# Mutations at the interface between an antibody Fv and adenosylmethionine decarboxylase

The surface of adenosylmethionine decarboxylase covered by this antibody Fv is formed by helical segments near the N-terminus, the end of a later helix, and neighbouring loops. It is chemically mixed, with exposed hydrophobic side chains lying among charged ones. All structures and outcomes described here come from computed models and their interface scores, and none has been measured experimentally.

Target sequence: MARIQAIIGLIKDCSLEKLENIALMEGMLEKAAKLMDLTLLKTVSHKFSPQGLTAVALLAESHIAIHTYPEENSIFVEVMSCGRGDAKKVLEFMENMLGGKAEIVLDKIIGGE

Starting design: VH: QVQLVQSGAEVKKPGASVKVSCKASGYTFTDYAIHWVRQAPGQGLEWMGYIFAKYGVAKYNEKFRGKATMTSDTSASTAYMELSSLRSDDTAVYYCARPREGKMAWAYWGQGTTVTVSS VL: DIVMTQSPSTLSASVGDRVTITCKASQDVDLELAWYQQKPGKAPKLLISDADDLESGVPSRFSGSGSGTEFTLTISSLQPDDFATYFCQQKFGNSHTFGQGTKLEIK

Numbering is sequential along each chain and follows no antibody scheme. Binder residues are labelled VH or VL, and residues without a chain label belong to the target. Each variant is made from the best design so far and compared with it.

## The CDR3 loops around Lys18

Mutating VH Met104 to Trp gives a far poorer predicted binder. The methionine, in CDR-H3, lies against Glu17, Lys18 and Leu24 of the target, whereas the tryptophan variant cannot be placed on the target with confidence. A flexible, unbranched side chain probably fits among these residues in a way that a rigid indole cannot. Methionine is retained.

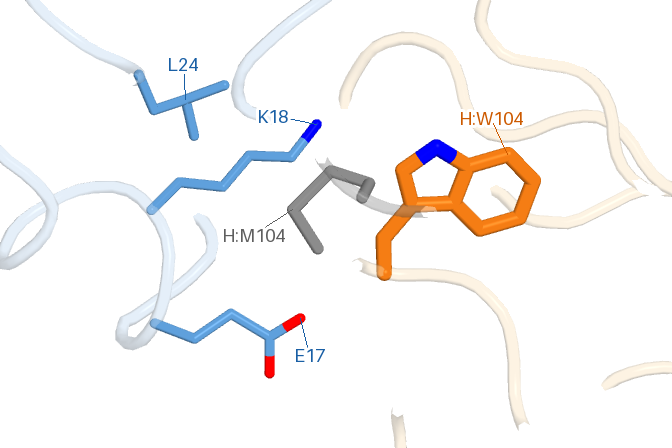
VH Met104 to Trp beside Glu17, Lys18 and Leu24, with the old side chain in gray, the new one in orange and target residues in blue. Only one of the repeated predictions is pictured each time, with dashes for its possible hydrogen bonds; only those that persist from model to model count as bonds in the text.

In CDR-L3, VL Gly93 to Tyr leaves the score essentially unchanged. The glycine only grazes Ser15, Lys18 and the stretch from Asn96 to Gly99. Tyrosine finds no consistent partner, and the adjacent VL Asn94 loses its contact with Ser15. The ring appears to be tolerated without contributing, and the mutation is not kept.

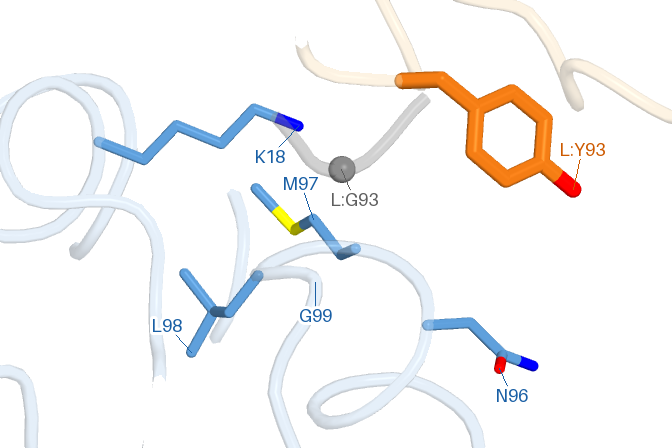
VL Gly93 to Tyr, shown with Lys18 and Asn96 through Gly99 of the target.

## CDR-H2 at Glu20

The variant carrying VH Tyr55 to Val is far inferior by the score and is set aside. The tyrosine rests against Leu16, Glu20, Gln51 and Pro70 and forms a hydrogen bond to Glu20. With valine, no reliable binding orientation emerges, plausibly because a short, nonpolar side chain can neither span this patch nor bond to the carboxylate.

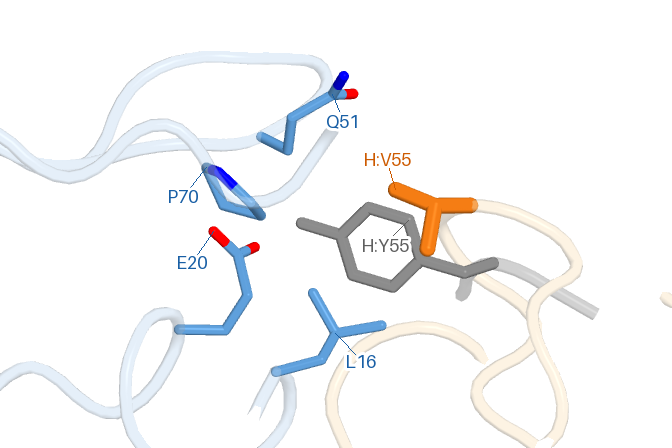
VH Tyr55 to Val among target residues Leu16, Glu20, Gln51 and Pro70.

Changing the neighbouring VH Lys54 to Ser yields a poorer predicted binder. The lysine forms a salt bridge with Glu20 and a hydrogen bond to the backbone of Pro50, although it also sits near the like charge of Lys47. The serine complex is too uncertain for contacts to be assigned. The long, charged side chain seems to gain more from its partners than it loses to repulsion, and it stays.

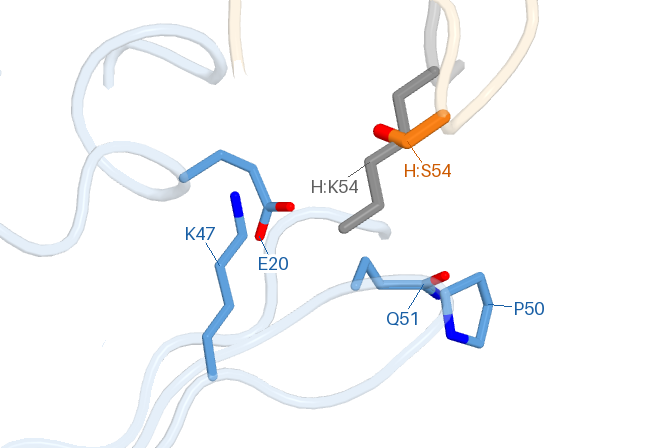
VH Lys54 to Ser, with Glu20, Lys47, Pro50 and Gln51 of the target.

With VH Tyr55 to His, predicted binding is about the same as before. Histidine keeps the hydrogen bond to Glu20 and lies against Glu20 and Gln51, while giving up Leu16 and Pro70. This suggests that a smaller ring can serve if it still bonds to the glutamate. As it brings no advantage, tyrosine remains.

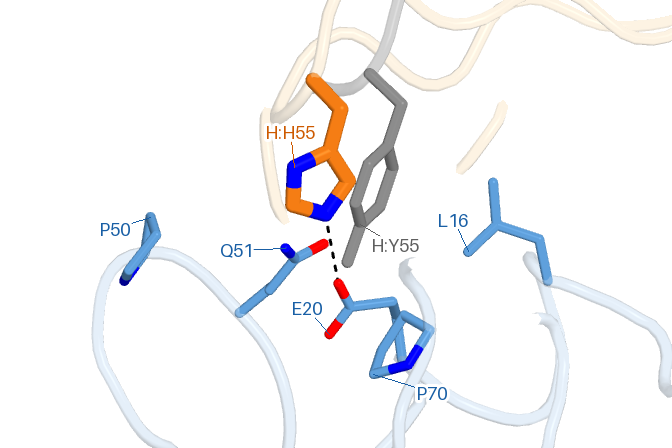
VH Tyr55 to His near Leu16, Glu20, Pro50, Gln51 and Pro70.

## The VL contacts and the Leu16 patch

VL Leu31 to Asp, in CDR-L1, produces a better predicted binder. The leucine has no persistent contact with the target, whereas aspartate forms a salt bridge with the target's Lys31. An unused hydrophobic side chain thus gives way to a charge that complements the facing helix, which probably accounts for the gain. The mutation is carried forward.

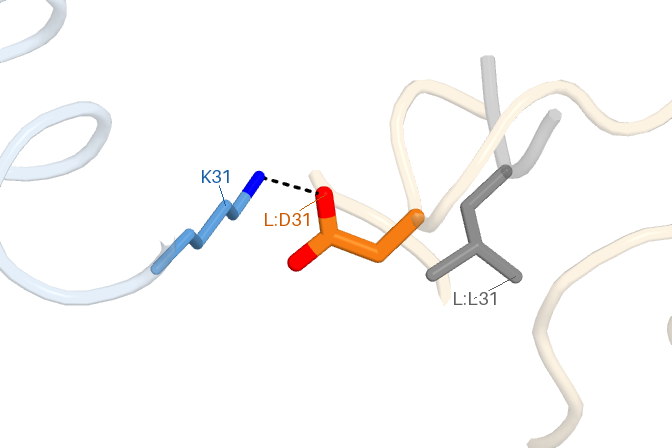
VL Leu31 to Asp opposite Lys31 of the target.

On this new background, VH Tyr55 to Phe is far inferior by the score. The Fv is modelled in a different orientation, in which the ring leaves Leu16, Glu20, Gln51 and Pro70 for Leu24, Gly27, Met28, Lys31, Phe93 and Met97. Phenylalanine lacks only the hydroxyl of tyrosine, so the hydrogen bond to Glu20 may help to hold the original arrangement. The variant is discarded.

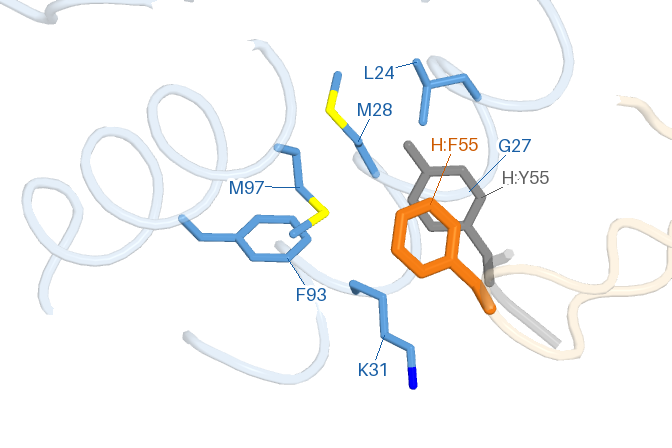
VH Tyr55 to Phe, with the previous binder overlaid on the new pose beside Leu24, Gly27, Met28, Lys31, Phe93 and Met97.

A poorer predicted binder results from VL Gly93 to Val. In the best design so far, the glycine backbone forms hydrogen bonds to Lys18 and to the backbone of Met97. Valine makes neither and only brushes Lys18. Although VL Phe92 gains a backbone hydrogen bond to Lys18, VL Asn94 loses its bond to the Gly99 backbone. Since tyrosine is tolerated in the starting design, size alone is an unlikely cause; valine's branching near the main chain, or the closer backbone contact in this background, may be responsible. Glycine is kept.

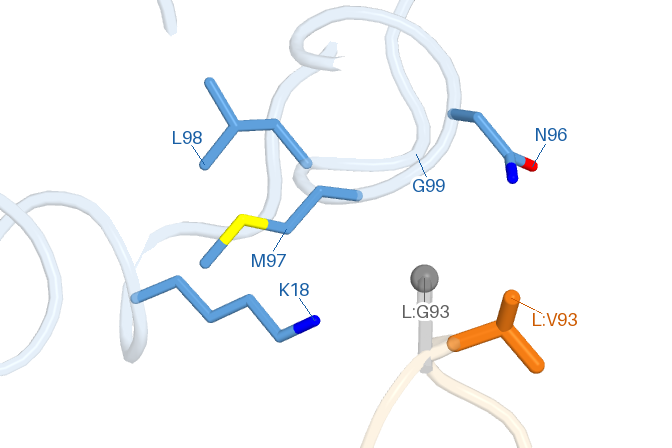
VL Gly93 to Val alongside Lys18 and the target segment from Asn96 to Gly99.

VH Val57 to Leu makes no appreciable difference to the score. Both side chains at this CDR-H2 position touch Leu16, and in the variant VH Tyr50 also comes to rest against Glu17. Extra hydrophobic bulk here apparently adds little, so the mutation is not adopted.

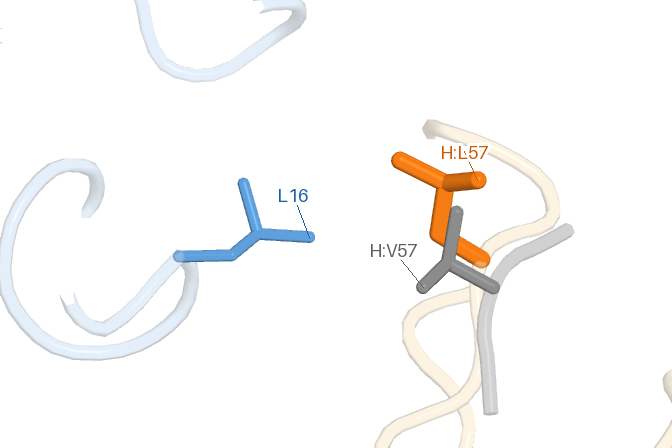
VH Val57 to Leu next to the target's Leu16.

## The helical surface from Leu16 to Leu24

The CDR-H3 mutation VH Gly102 to Gln is superior by the score. Glycine makes only glancing contact with Asn21, Ala23 and Leu24, while glutamine lies against Ala23 and forms a hydrogen bond to its backbone. Elsewhere, VL Glu32 gains a contact with Met97. The likely benefit is a polar side chain long enough to reach the target's main chain, and the variant becomes the best design so far.

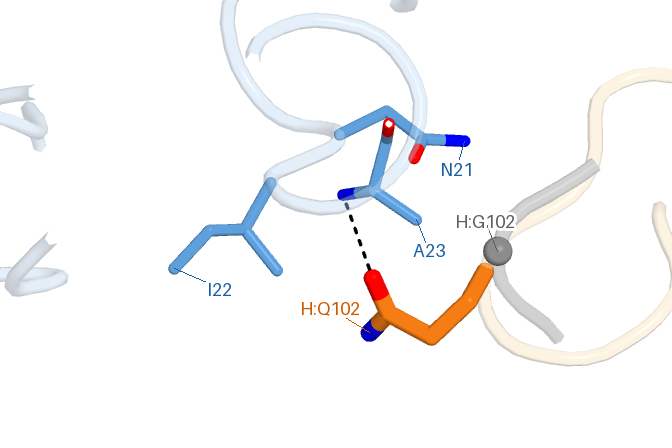
VH Gly102 to Gln with target residues Asn21, Ile22 and Ala23.

Mutating VH Tyr50 to Asn, in CDR-H2, gives a comparable predicted binder. The tyrosine is only marginally in contact with Leu16 and Glu17, and the asparagine with Glu17 alone, which suggests a minor role for the position. In the same model, VL Glu32 exchanges its salt bridge with Lys18 for one with Lys31 and loses contact with Met97. Tyrosine stays in place.

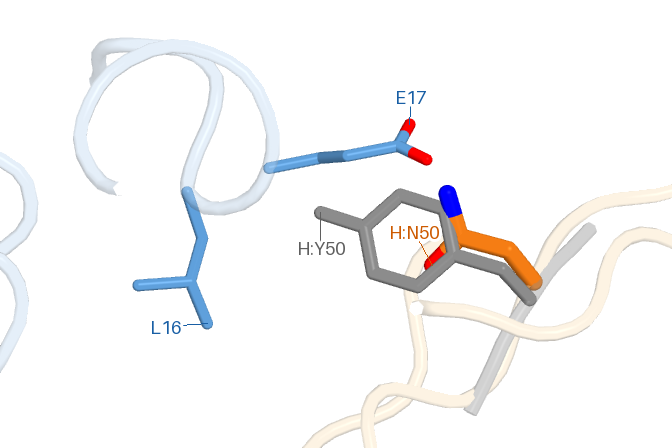
VH Tyr50 to Asn near Leu16 and Glu17 of the target.

The charge reversal VL Glu32 to Arg makes the Fv a far poorer predicted binder. This CDR-L1 glutamate pairs with Lys18 and touches Met97. Arginine loses both interactions and settles against Leu24, while VL Asn94 loses a hydrogen bond to the Asp13 backbone. A positive side chain is presumably unwelcome on a surface that presents Lys18 and Lys31, and the glutamate is retained.

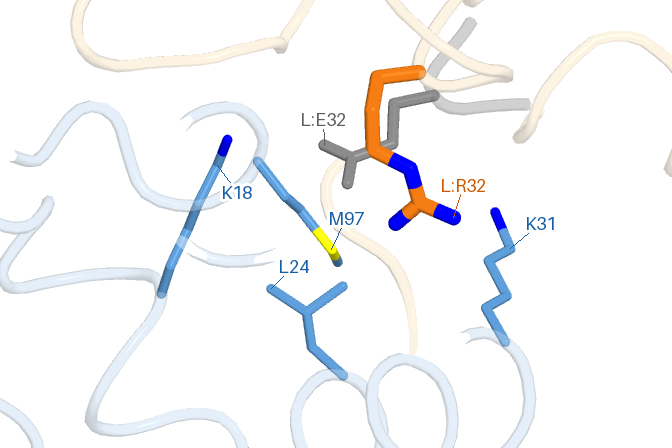
VL Glu32 to Arg amid Lys18, Leu24, Lys31 and Met97 of the target.

## CDR-H2 between Leu16 and the Glu71 loop

VH Tyr55 to Arg is far inferior by the score and is not kept. Arginine replaces the hydrogen bond to Glu20 with a salt bridge, bonds to Gln51 and contacts Leu16, Gln51 and Glu71, but no longer lies against Pro70. Around it, VH Lys54 loses contact with Gln51 and comes close to Lys47, while VL Glu32 trades Lys18 and Met97 for a salt bridge with Lys31. Taken with valine, histidine and phenylalanine, this result suggests that the position needs a ring and a hydrogen-bonding group together.

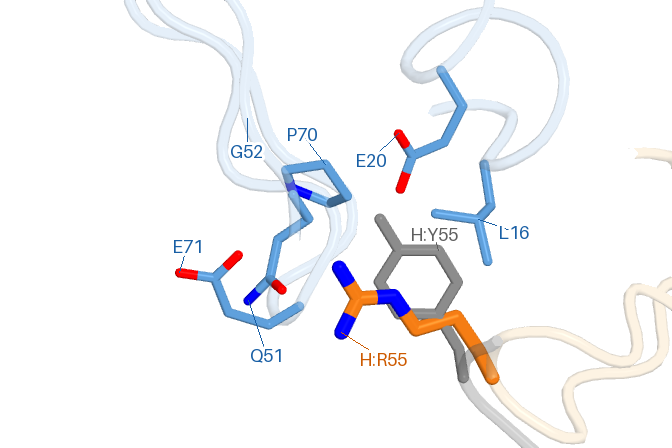
VH Tyr55 to Arg, shown with Leu16, Glu20, Gln51, Gly52, Pro70 and Glu71.

Changing VH Val57 to Lys gives a better predicted binder. Lysine preserves the valine's contact with Leu16 and adds hydrogen bonds to Asn73 and the backbone of Glu71, although VL Asn94 loses its bond to the Gly99 backbone. Because leucine here is neutral, the gain probably comes from the terminal amine, carried to polar partners by an aliphatic stem that still covers Leu16. This mutation is carried forward.

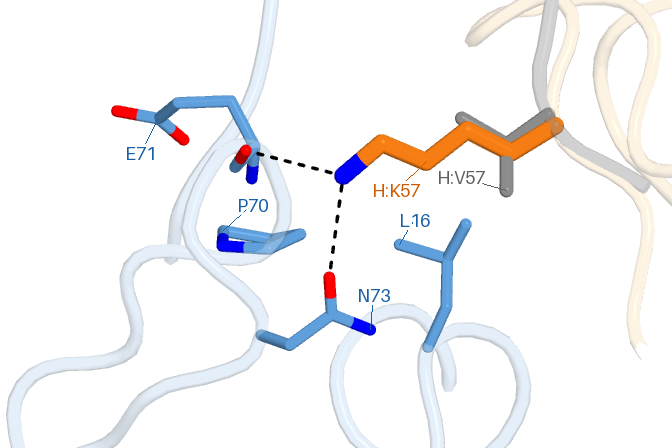
VH Val57 to Lys with Leu16, Pro70, Glu71 and Asn73 of the target.

## The contacts around Glu17 and Lys18

By the score, VH Phe52 to Tyr is level with the best design so far. The phenylalanine, in CDR-H2, lies across Leu16, Glu17 and Glu20, and tyrosine keeps the first two of these. Its hydroxyl finds no hydrogen-bonding partner on the target, and phenylalanine remains.

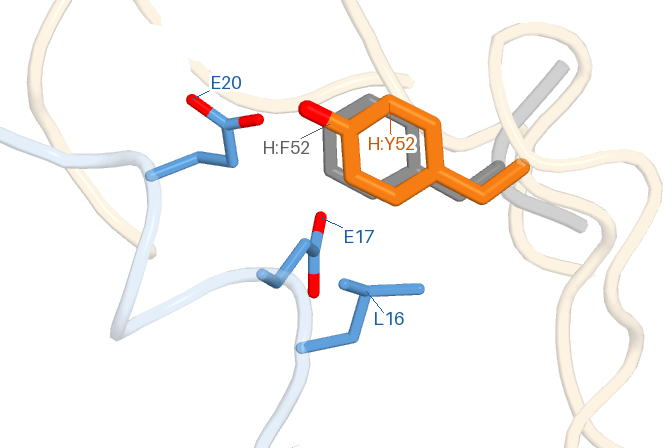
VH Phe52 to Tyr beside Leu16, Glu17 and Glu20.

At the same position, VH Phe52 to Asn yields a far poorer predicted binder and is rejected. Asparagine touches only Leu16, and in CDR-H3, VH Gln102 loses both its hydrogen bond and its packing at Ala23. Given that tyrosine is tolerated, a broad aromatic face seems to be what matters, perhaps also for seating the other loops.

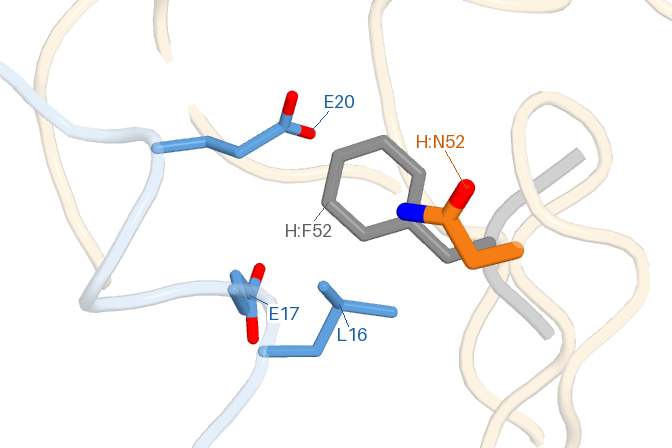
VH Phe52 to Asn with target residues Leu16, Glu17 and Glu20.

In CDR-L3, VL Lys91 to Tyr is superior by the score and is kept. Both residues form a hydrogen bond to Lys18 through their own backbone, so the contacts do not explain the difference. Removing a positive charge near Lys18, or supporting the loop from within the Fv, are possibilities only.

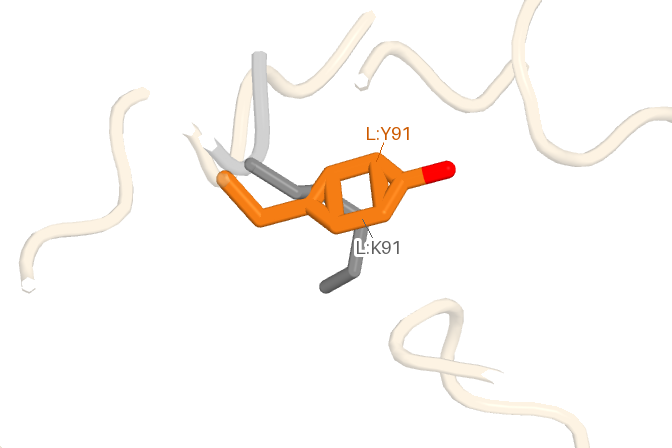
VL Lys91 to Tyr, with no target residue near enough to be drawn.

## The interface as a whole

The best design overall combines VH Val57 to Lys, VH Gly102 to Gln, VL Leu31 to Asp and VL Lys91 to Tyr. It is a far better predicted binder than the starting design, and its interface is modelled with confidence.

Final design: VH: QVQLVQSGAEVKKPGASVKVSCKASGYTFTDYAIHWVRQAPGQGLEWMGYIFAKYGKAKYNEKFRGKATMTSDTSASTAYMELSSLRSDDTAVYYCARPREQKMAWAYWGQGTTVTVSS VL: DIVMTQSPSTLSASVGDRVTITCKASQDVDDELAWYQQKPGKAPKLLISDADDLESGVPSRFSGSGSGTEFTLTISSLQPDDFATYFCQQYFGNSHTFGQGTKLEIK

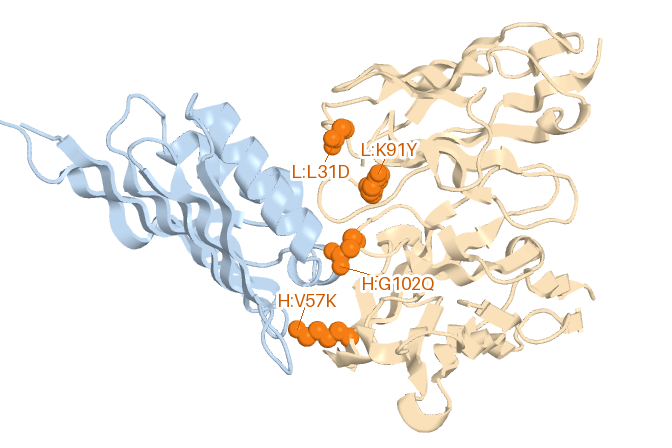
The final complex, with the target in pale blue, the binder in pale orange and the side chains that differ from the start as orange spheres.

On the VH side, the predictions favor an aromatic core over Leu16, Glu17 and Glu20, with Phe or Tyr at VH 52 and a ring that can bond to Glu20, Tyr or His, at VH 55. VH Ala33 and VH His35 also contact Glu17, although neither is varied. Around this core, long and flexible side chains are preferred: lysine at VH 54 for Glu20, lysine at VH 57 for Glu71 and Asn73, glutamine at VH 102 for the Ala23 backbone, and methionine at VH 104.

On the VL side, the predictions favor acidic residues at VL 31 and VL 32 facing the target's Lys31 and Lys18, tyrosine over lysine at VL 91, and glycine at VL 93, where the two backbones meet. They argue against a positive charge at VL 32, valine at VL 93, a bulky ring at VH 104, short polar replacements at VH 52 or VH 54, and a residue at VH 55 that lacks either the ring or the hydrogen bond.